The target is a DUF4440 domain-containing protein from Sphingomonadaceae: MWEQEQAYWQAKVGQDNAVYQQLWHPAFVGWPCGFKEPVSIRPPLMVPDAVKRSYVMDTKAATEAPNLVTVFYHVRETDVLPDGKVEIIDNDITHTWVPTPAGWKIISGMCKQHDQAAH

The starting design is a 91-residue minibinder: MSKGKIVVKDVSEDAIEIDAPVDEDGKEVKKFLEKLIEELKKLGASEEALMPLEYLKANAKKLDVDYIRIRIPKDPKKLDKLQVLLRRLER

Folding the sequences together gives this model.
């Protein structure tokens, strides 16, 4: 279950756009961070200018059915920039995965970004 | 109506950085993205490299951020490395 979500994050932090694009279901509808309403277009990989990217997931919960898994978690992404500055991004994420002949795909989700100024 | 201005930074010999403010209805940032995509195509940017900008252009009215940060390599051969971030101002 969490192996699929780990694959999603490994593709993101490793900047593997080919793997990343294969994780989305053609019928995807979601509510990404930075949007005030849902979108139906598969999100492209957006890559910050970072020399090192890492992530830690916690506060995990999942609902499982035979043909549907929904995960909920907090993720902290740490980006080390070329000048040595460190950016920390905290998001609450949900993704719904469904099986297809080509493997499990994300068919829906939502992101809530934490207020970074609260540091 | 938007208080933000497009800010261009010459961040190194290798890249420029553009902060494009997102207006409430997305019309001005969409126009900016249309022009930027056109110029990058003239410089030889691939469809794959431009995909993040096309995505934001198509959804500009749905954006809920203060600005888009775009980092553009100065070397046209490296345009596949352009980077796009959605940013909020600190509060």
């Amino acid at each position: 279950m969490w192996e699929q979500e780990q694959a999603y994050w490994q593709a993101k932090v490793g900047q593997d756009n080919a793997v990343y694009q294969q994780l989305w279901h053609p019928a995807f509808v979601g509510w990404p961070c930075g949007f005030k309403e849902p979108v139906s277009i598969r999100p492209p990989l957006m890559v910050p200018d970072a020399v090192k990217r890492s992530y830690v997931m916690d506060t995990k919960a999942a609902t499982e059915a035979p043909n549907l898994v929904t995960v909920f978690y907090h993720v902290r992404e740490t980006d080390v920039l070329p000048d040595g500055k460190v950016e920390i991004i905290d998001n609450d994420i949900t993704h719904t995965w469904v099986p297809t002949p080509a493997g499990w795909k994300i068919i829906s989700g939502m992101c809530k970004q934490h207020d970074q100024a609260a540091h | 109506m938007s208080k933000g201005k497009i800010v261009v930074k010459d961040v190194s010999e290798d890249a420029i950085e553009i902060d494009a403010p997102v207006d409430e209805d997305g019309k001005e940032v969409k126009k900016f993205l249309e022009k930027l995509i056109e110029e990058l195509k003239k410089l030889g940017a691939s469809e794959e490299a431009l995909m993040p900008l096309e995505y934001l252009k198509a959804n500009a009215k749905k954006l809920d951020v203060d600005y888009i940060r775009i980092r553009i390599p100065k070397d046209p051969k490296k345009l596949d490395k352009l980077q796009v971030l959605l940013r909020r101002l600190e509060r």

The site is mostly one long target loop, P32 to D49, with N17 and E87 contributing from elsewhere. The binder lays its second helix and the following loop against this stretch, while its third and fourth strands meet the end around D49. All structures and outcomes here are computed, with no experiment to confirm them. Every edit is to the binder, and each step is compared with the parent sequence, the best design so far.

Does K62T+Q83K make a stronger binder, a weaker one, or no change? A weaker one is predicted. Binder K62, on the second helix, lies against target F35 and E37 and hydrogen-bonds to the backbone of K36 and P38. Binder Q83, on the fourth strand, rests on target V47, P48 and D49. Threonine may lack lysine's reach, but the variant has no reliable placement and neither edit can be singled out.

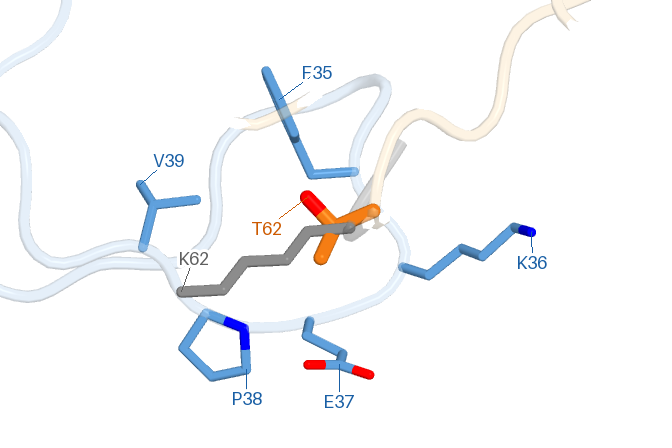
K62T beside target F35, K36, E37 and P38, with the old side chain gray, the new one orange and target residues blue. Here and below, any dashes link polar atoms that lie close in one sampled model; the text counts only contacts that most of the models share.

Is P52L+V65Q better, worse, or equivalent? Worse, by prediction. The binder's helical P52 sits against target P44, and its loop residue V65 against G34. Both replacements are larger and might crowd these spots, though the resulting complex is too uncertain to tell.

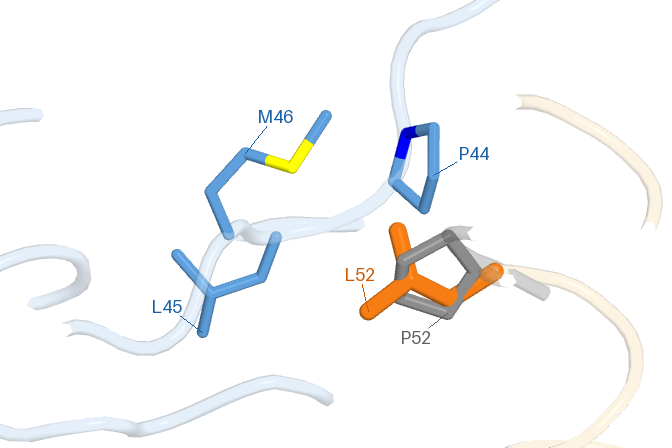
P52L near target P44, L45 and M46.

Is the effect of R71Q on affinity enhancing, neutral, or detrimental? It is computed to be detrimental. From the binder's third strand, R71 forms a salt bridge with target D49. Glutamine is shorter and uncharged, so losing that pairing is the likely cause, although no dependable arrangement emerges for the variant.

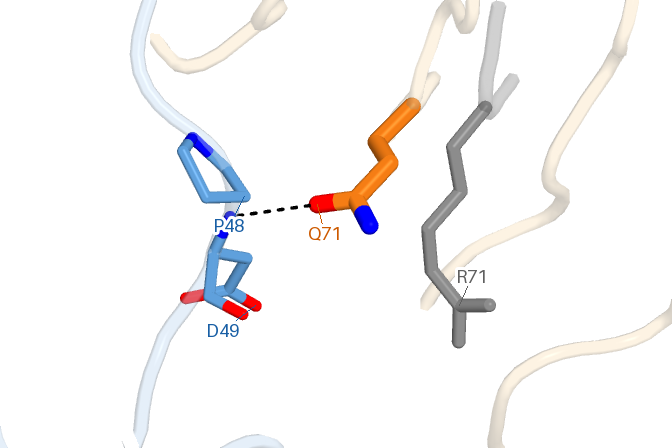
R71Q near target P48 and D49.

Would you expect E90L to loosen the binder's hold? No, the modelled hold is about the same. In the binder's tail, E90 only grazes target A117, whereas leucine settles against Q116 and A118. Extra contact with the target's own tail apparently adds little, and the edit is not kept.

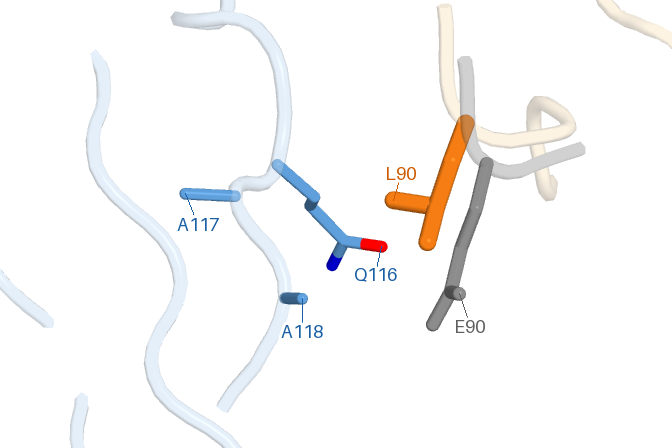
E90L beside target Q116, A117 and A118.

Does L56S hurt binding? Yes, it is predicted to. Binder L56, on the second helix, makes a hydrophobic contact with target M46. Small, polar serine probably leaves the methionine poorly covered, and the complex is no longer modelled with confidence.

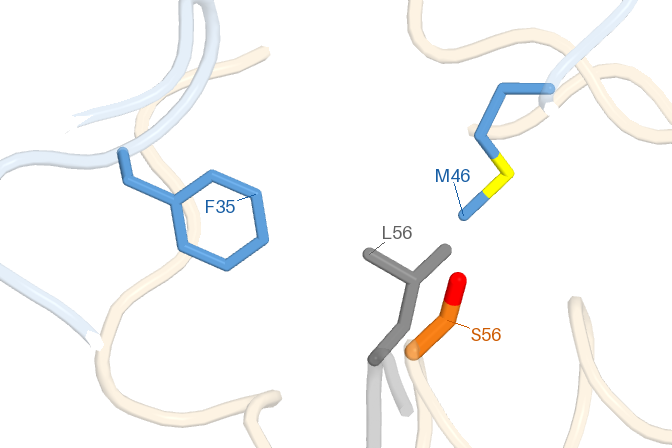
L56S with target F35 and M46.

Which binds more strongly, Y55F+R88K or the parent sequence? Neither; they are predicted to be about equal. Binder Y55 nestles among target F35, I41, P43, P44 and M46, and phenylalanine keeps all these neighbours, suggesting that the ring matters more than the hydroxyl. Binder R88 only brushes target Q113, and lysine finds no lasting partner. Neither edit is carried forward.

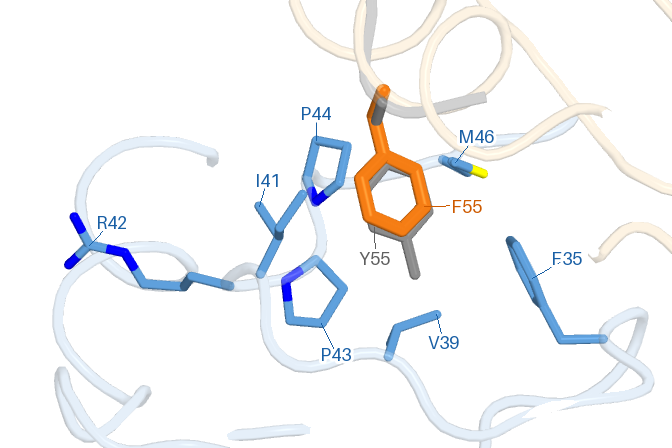
Y55F among target F35, I41, P43, P44 and M46.

Where does K61W+R91Y belong: stronger, weaker, or unchanged? Predicted binding is weaker. The binder's helical K61 and terminal R91 make only glancing contact with target K36 and A117, respectively. The variant trades positive charges for bulky rings and has no convincing placement, which such faint contacts do not explain.

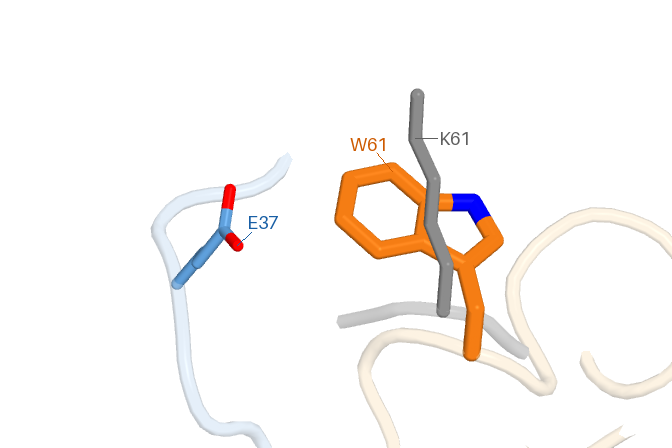
K61W near target E37.

How would you judge D64K+V84I: better, worse, or equivalent? It is computed to be worse. Binder D64, in the loop after the second helix, shares a backbone hydrogen bond with target G34 and leans on F35 and K36. Binder V84 merely skims target M46 and V47. A lysine near K36 could be repelled, but paired edits and an uncertain structure leave that a guess.

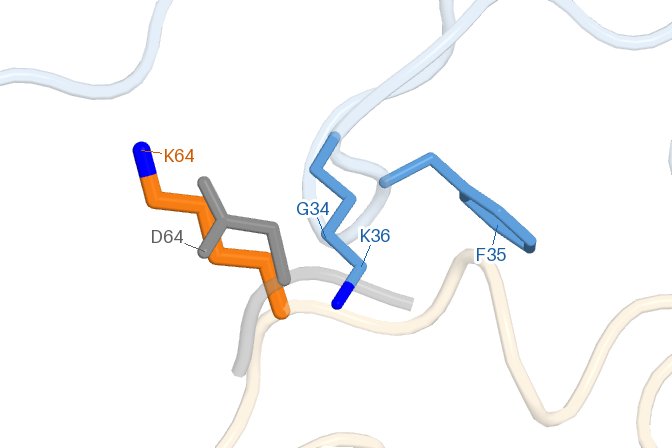
D64K beside target G34, F35 and K36.

Does K62F+D64H enhance affinity, leave it alone, or reduce it? The predicted reduction is large. Both binder positions hold the target's G34 to P38 stretch, partly through backbone hydrogen bonds. Rings may fit this close approach poorly, and the charges facing target E37 and K36 are lost, but no trustworthy complex remains to show which matters.

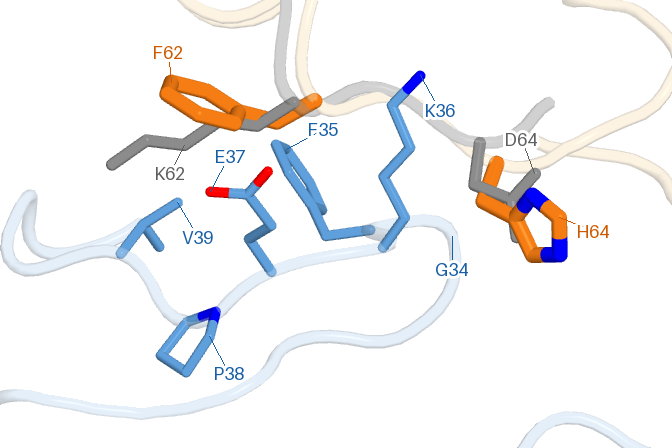
K62F+D64H along target G34 to V39.

Should E24Y loosen the hold on the target? No, the computed hold is essentially unchanged. The binder's loop residue E24 hydrogen-bonds to target K36 through its backbone, and tyrosine does the same, which probably explains the tolerance. The parent sequence stays.

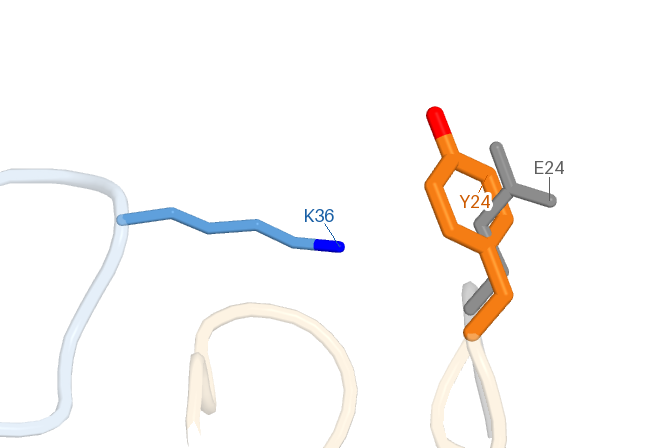
E24Y next to target K36.

Does E48R+L63Y harm binding? Yes, and the predicted harm is severe. The binder's helical E48 hydrogen-bonds to target N17, while L63 in the following loop rests on target F35. Charge reversal could upset the former and a larger ring could crowd the latter. The variant cannot be placed reliably, so the cause stays open.

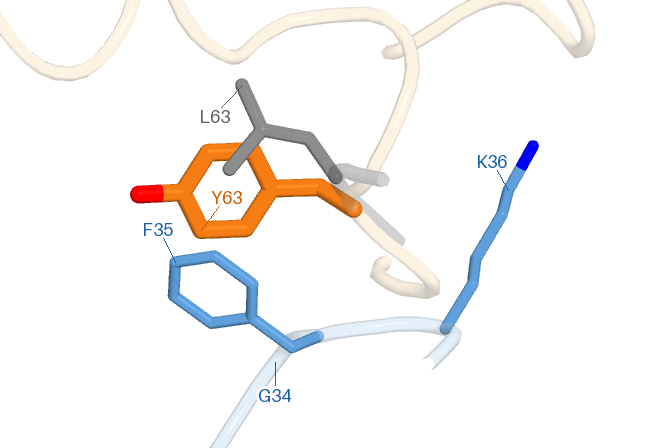
L63Y near target G34, F35 and K36.

Rank N59L+R88K against the parent sequence: which binds more strongly? The variant is predicted to, and it becomes the parent sequence. On the binder's second helix, N59 touches only target F35, whereas leucine also reaches V39 and I41, a nonpolar patch that should suit it better than an amide. Binder K88 again has no steady partner, so leucine is the likelier contributor. The gain comes even though binder P52 slips off target P44 and binder K62 off F35.

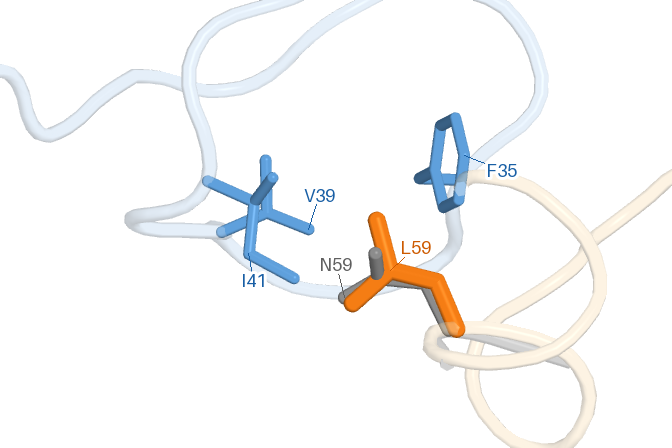
N59L against target F35, V39 and I41.

Sort Y55F+D64N: stronger binder, weaker binder, or no change? A weaker binder is predicted. Binder F55 keeps the tyrosine's hydrophobic neighbours, and N64 keeps the aspartate's contacts with target G34, F35 and K36, so contacts do not explain the drop. Since Y55F was tolerated in an earlier pair, suspicion falls on the lost negative charge near K36, without proof.

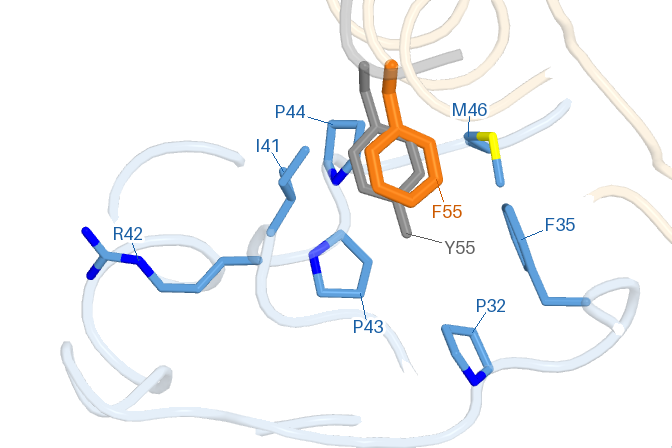
Y55F surrounded by target F35, I41, P43, P44 and M46.

Evaluate L59K+L63H: better, worse, or equivalent? Far worse, as modelled. Both binder leucines cover target F35, and L59 extends to V39 and I41. Charged or polar groups presumably suit this greasy surface badly, though the variant yields no credible complex and the edits cannot be separated.

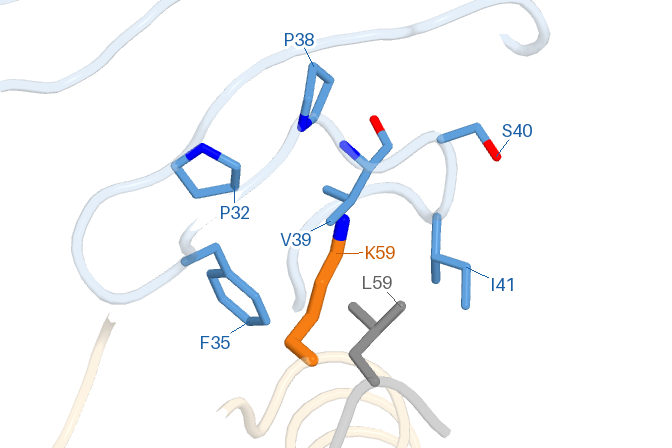
L59K, with the variant laid onto the earlier design's pose, near target F35, V39 and I41.

Is D64H+V65N enhancing, neutral, or detrimental to affinity? The prediction is detrimental. Binder H64 retains the contacts with target G34, F35 and K36, while N65 stays on G34 and adds a hydrogen bond to target Q113. Other contacts appear elsewhere, though binder Q83 leaves target V47. These shifts do not clearly explain the loss, but once again a variant lacking D64 falls behind.

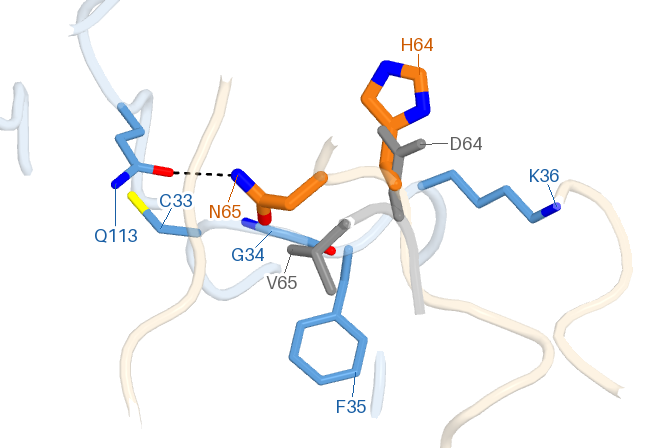
D64H+V65N with target G34, F35, K36 and Q113.

Would you expect L59N to loosen the binder's grip? Yes, the predicted grip is much looser. Restoring the binder's asparagine keeps contact with target F35 but gives up V39 and I41. Because K88 is still present, this step isolates the leucine and credits it with the earlier gain.

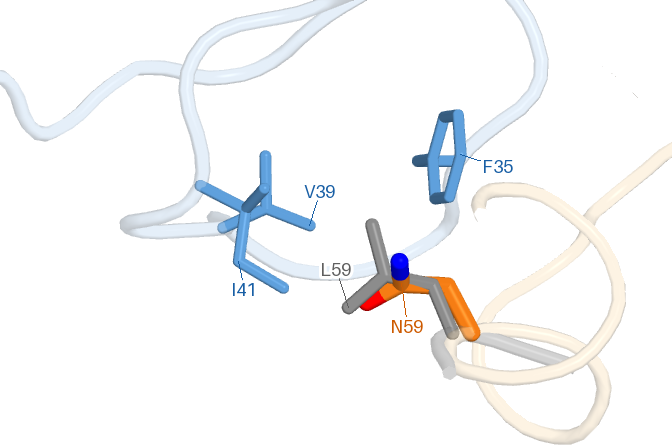
L59N facing target F35, V39 and I41.

Does Q83K+E90K hurt binding? No, computed binding hardly changes. Binder K83 stays on target V47 and gains a salt bridge with D49, but gives up glutamine's hydrogen bonds to the P48 and D49 backbone, perhaps an even trade. Binder K90 touches target A117, and binder V84 gains a backbone hydrogen bond with V47. This tolerance hints that K62T caused the first step's loss, though the background differs. Neither edit is kept.

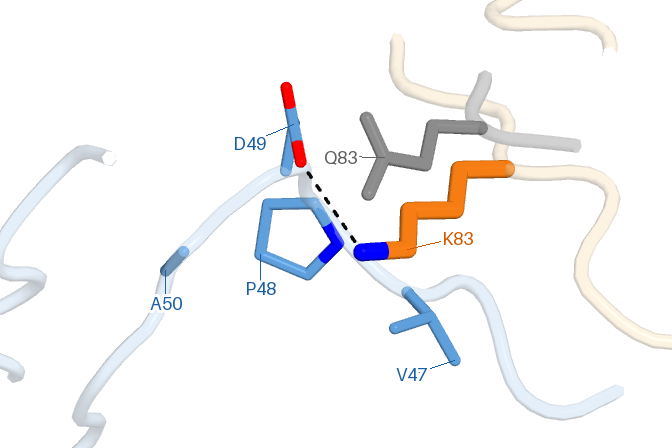
Q83K beside target V47, P48 and D49.

Which holds the target more strongly, L85S or the parent sequence? The variant appears stronger in the prediction and becomes the parent sequence. On the binder's fourth strand, serine touches target P48 just as leucine does, and neighbouring V84 gains a backbone hydrogen bond with target V47. A smaller side chain may let the strand settle closer. That bond also appears in the previous step without a net gain, so it may be only part of the explanation.

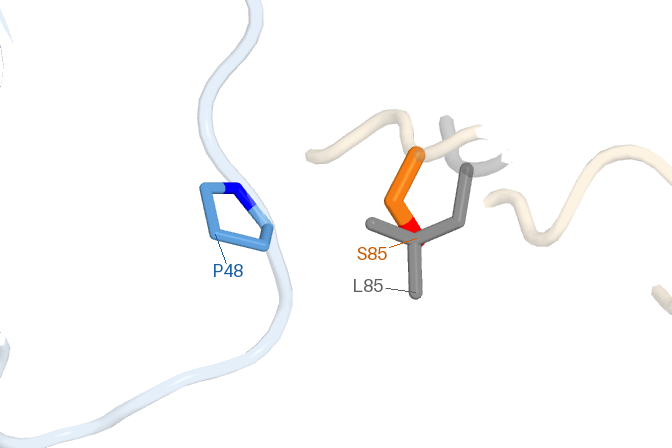
L85S next to target P48.

Does E17R+Q83N give a stronger binder, a weaker one, or no change? A stronger one is predicted, and both edits are kept. Binder E17, on the second strand, sits near the like-charged target D49; arginine presumably relieves that repulsion, though it forms no stable contact. Binder N83, shorter than glutamine, stays against target P48 and D49 and hydrogen-bonds to the backbone of V47 as well as P48. Either edit could be responsible.

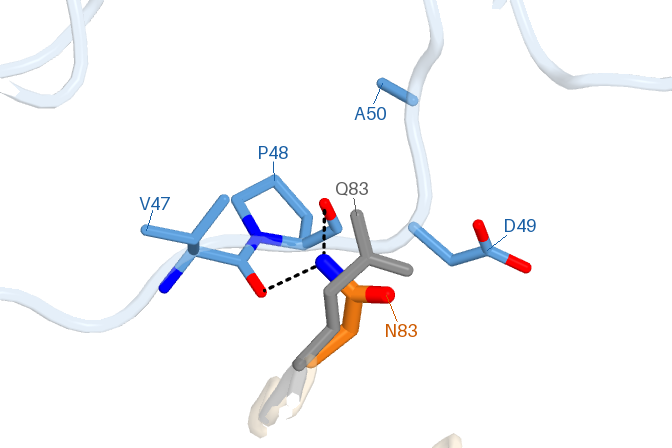
Q83N beside target V47, P48 and D49.

The best design overall carries E17R+N59L+Q83N+L85S+R88K and is predicted to bind far better than the start, with a confidently modelled interface: MSKGKIVVKDVSEDAIRIDAPVDEDGKEVKKFLEKLIEELKKLGASEEALMPLEYLKALAKKLDVDYIRIRIPKDPKKLDKLNVSLRKLER

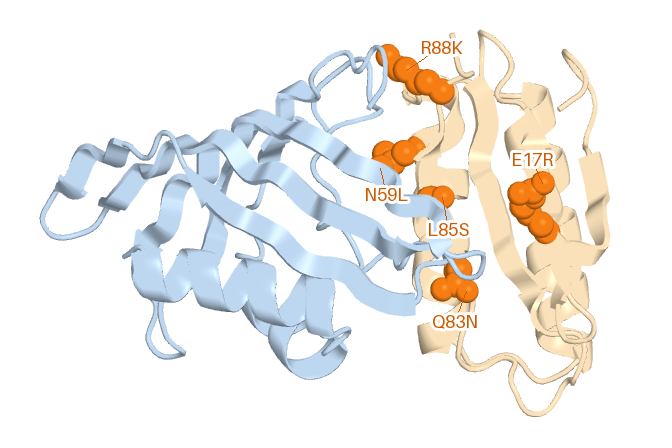
The whole final complex, with the target pale blue, the binder pale orange and side chains that differ from the start as orange spheres.

The predictions favor a binder that covers the target loop's nonpolar face. That means leucine at binder position 59 against target F35, V39 and I41, leucine at 56 against M46, and an aromatic ring at 55 among F35, I41, P43 and P44. Along target G34 to P38, they favor keeping binder K62, L63, D64 and V65, although these were only changed in paired edits.

Near target V47 to D49, they favor binder R71 for its salt bridge and a small serine at 85, with V84 bonding backbone to backbone. Asparagine at 83 and arginine in place of the acid at 17 are favored as a pair. Binder positions 24, 88 and 90 look tolerant of the changes tried. The things to avoid, by these predictions, are polar side chains at 56 and 59, loss of the positive charge at 71, and probably loss of the aspartate at 64.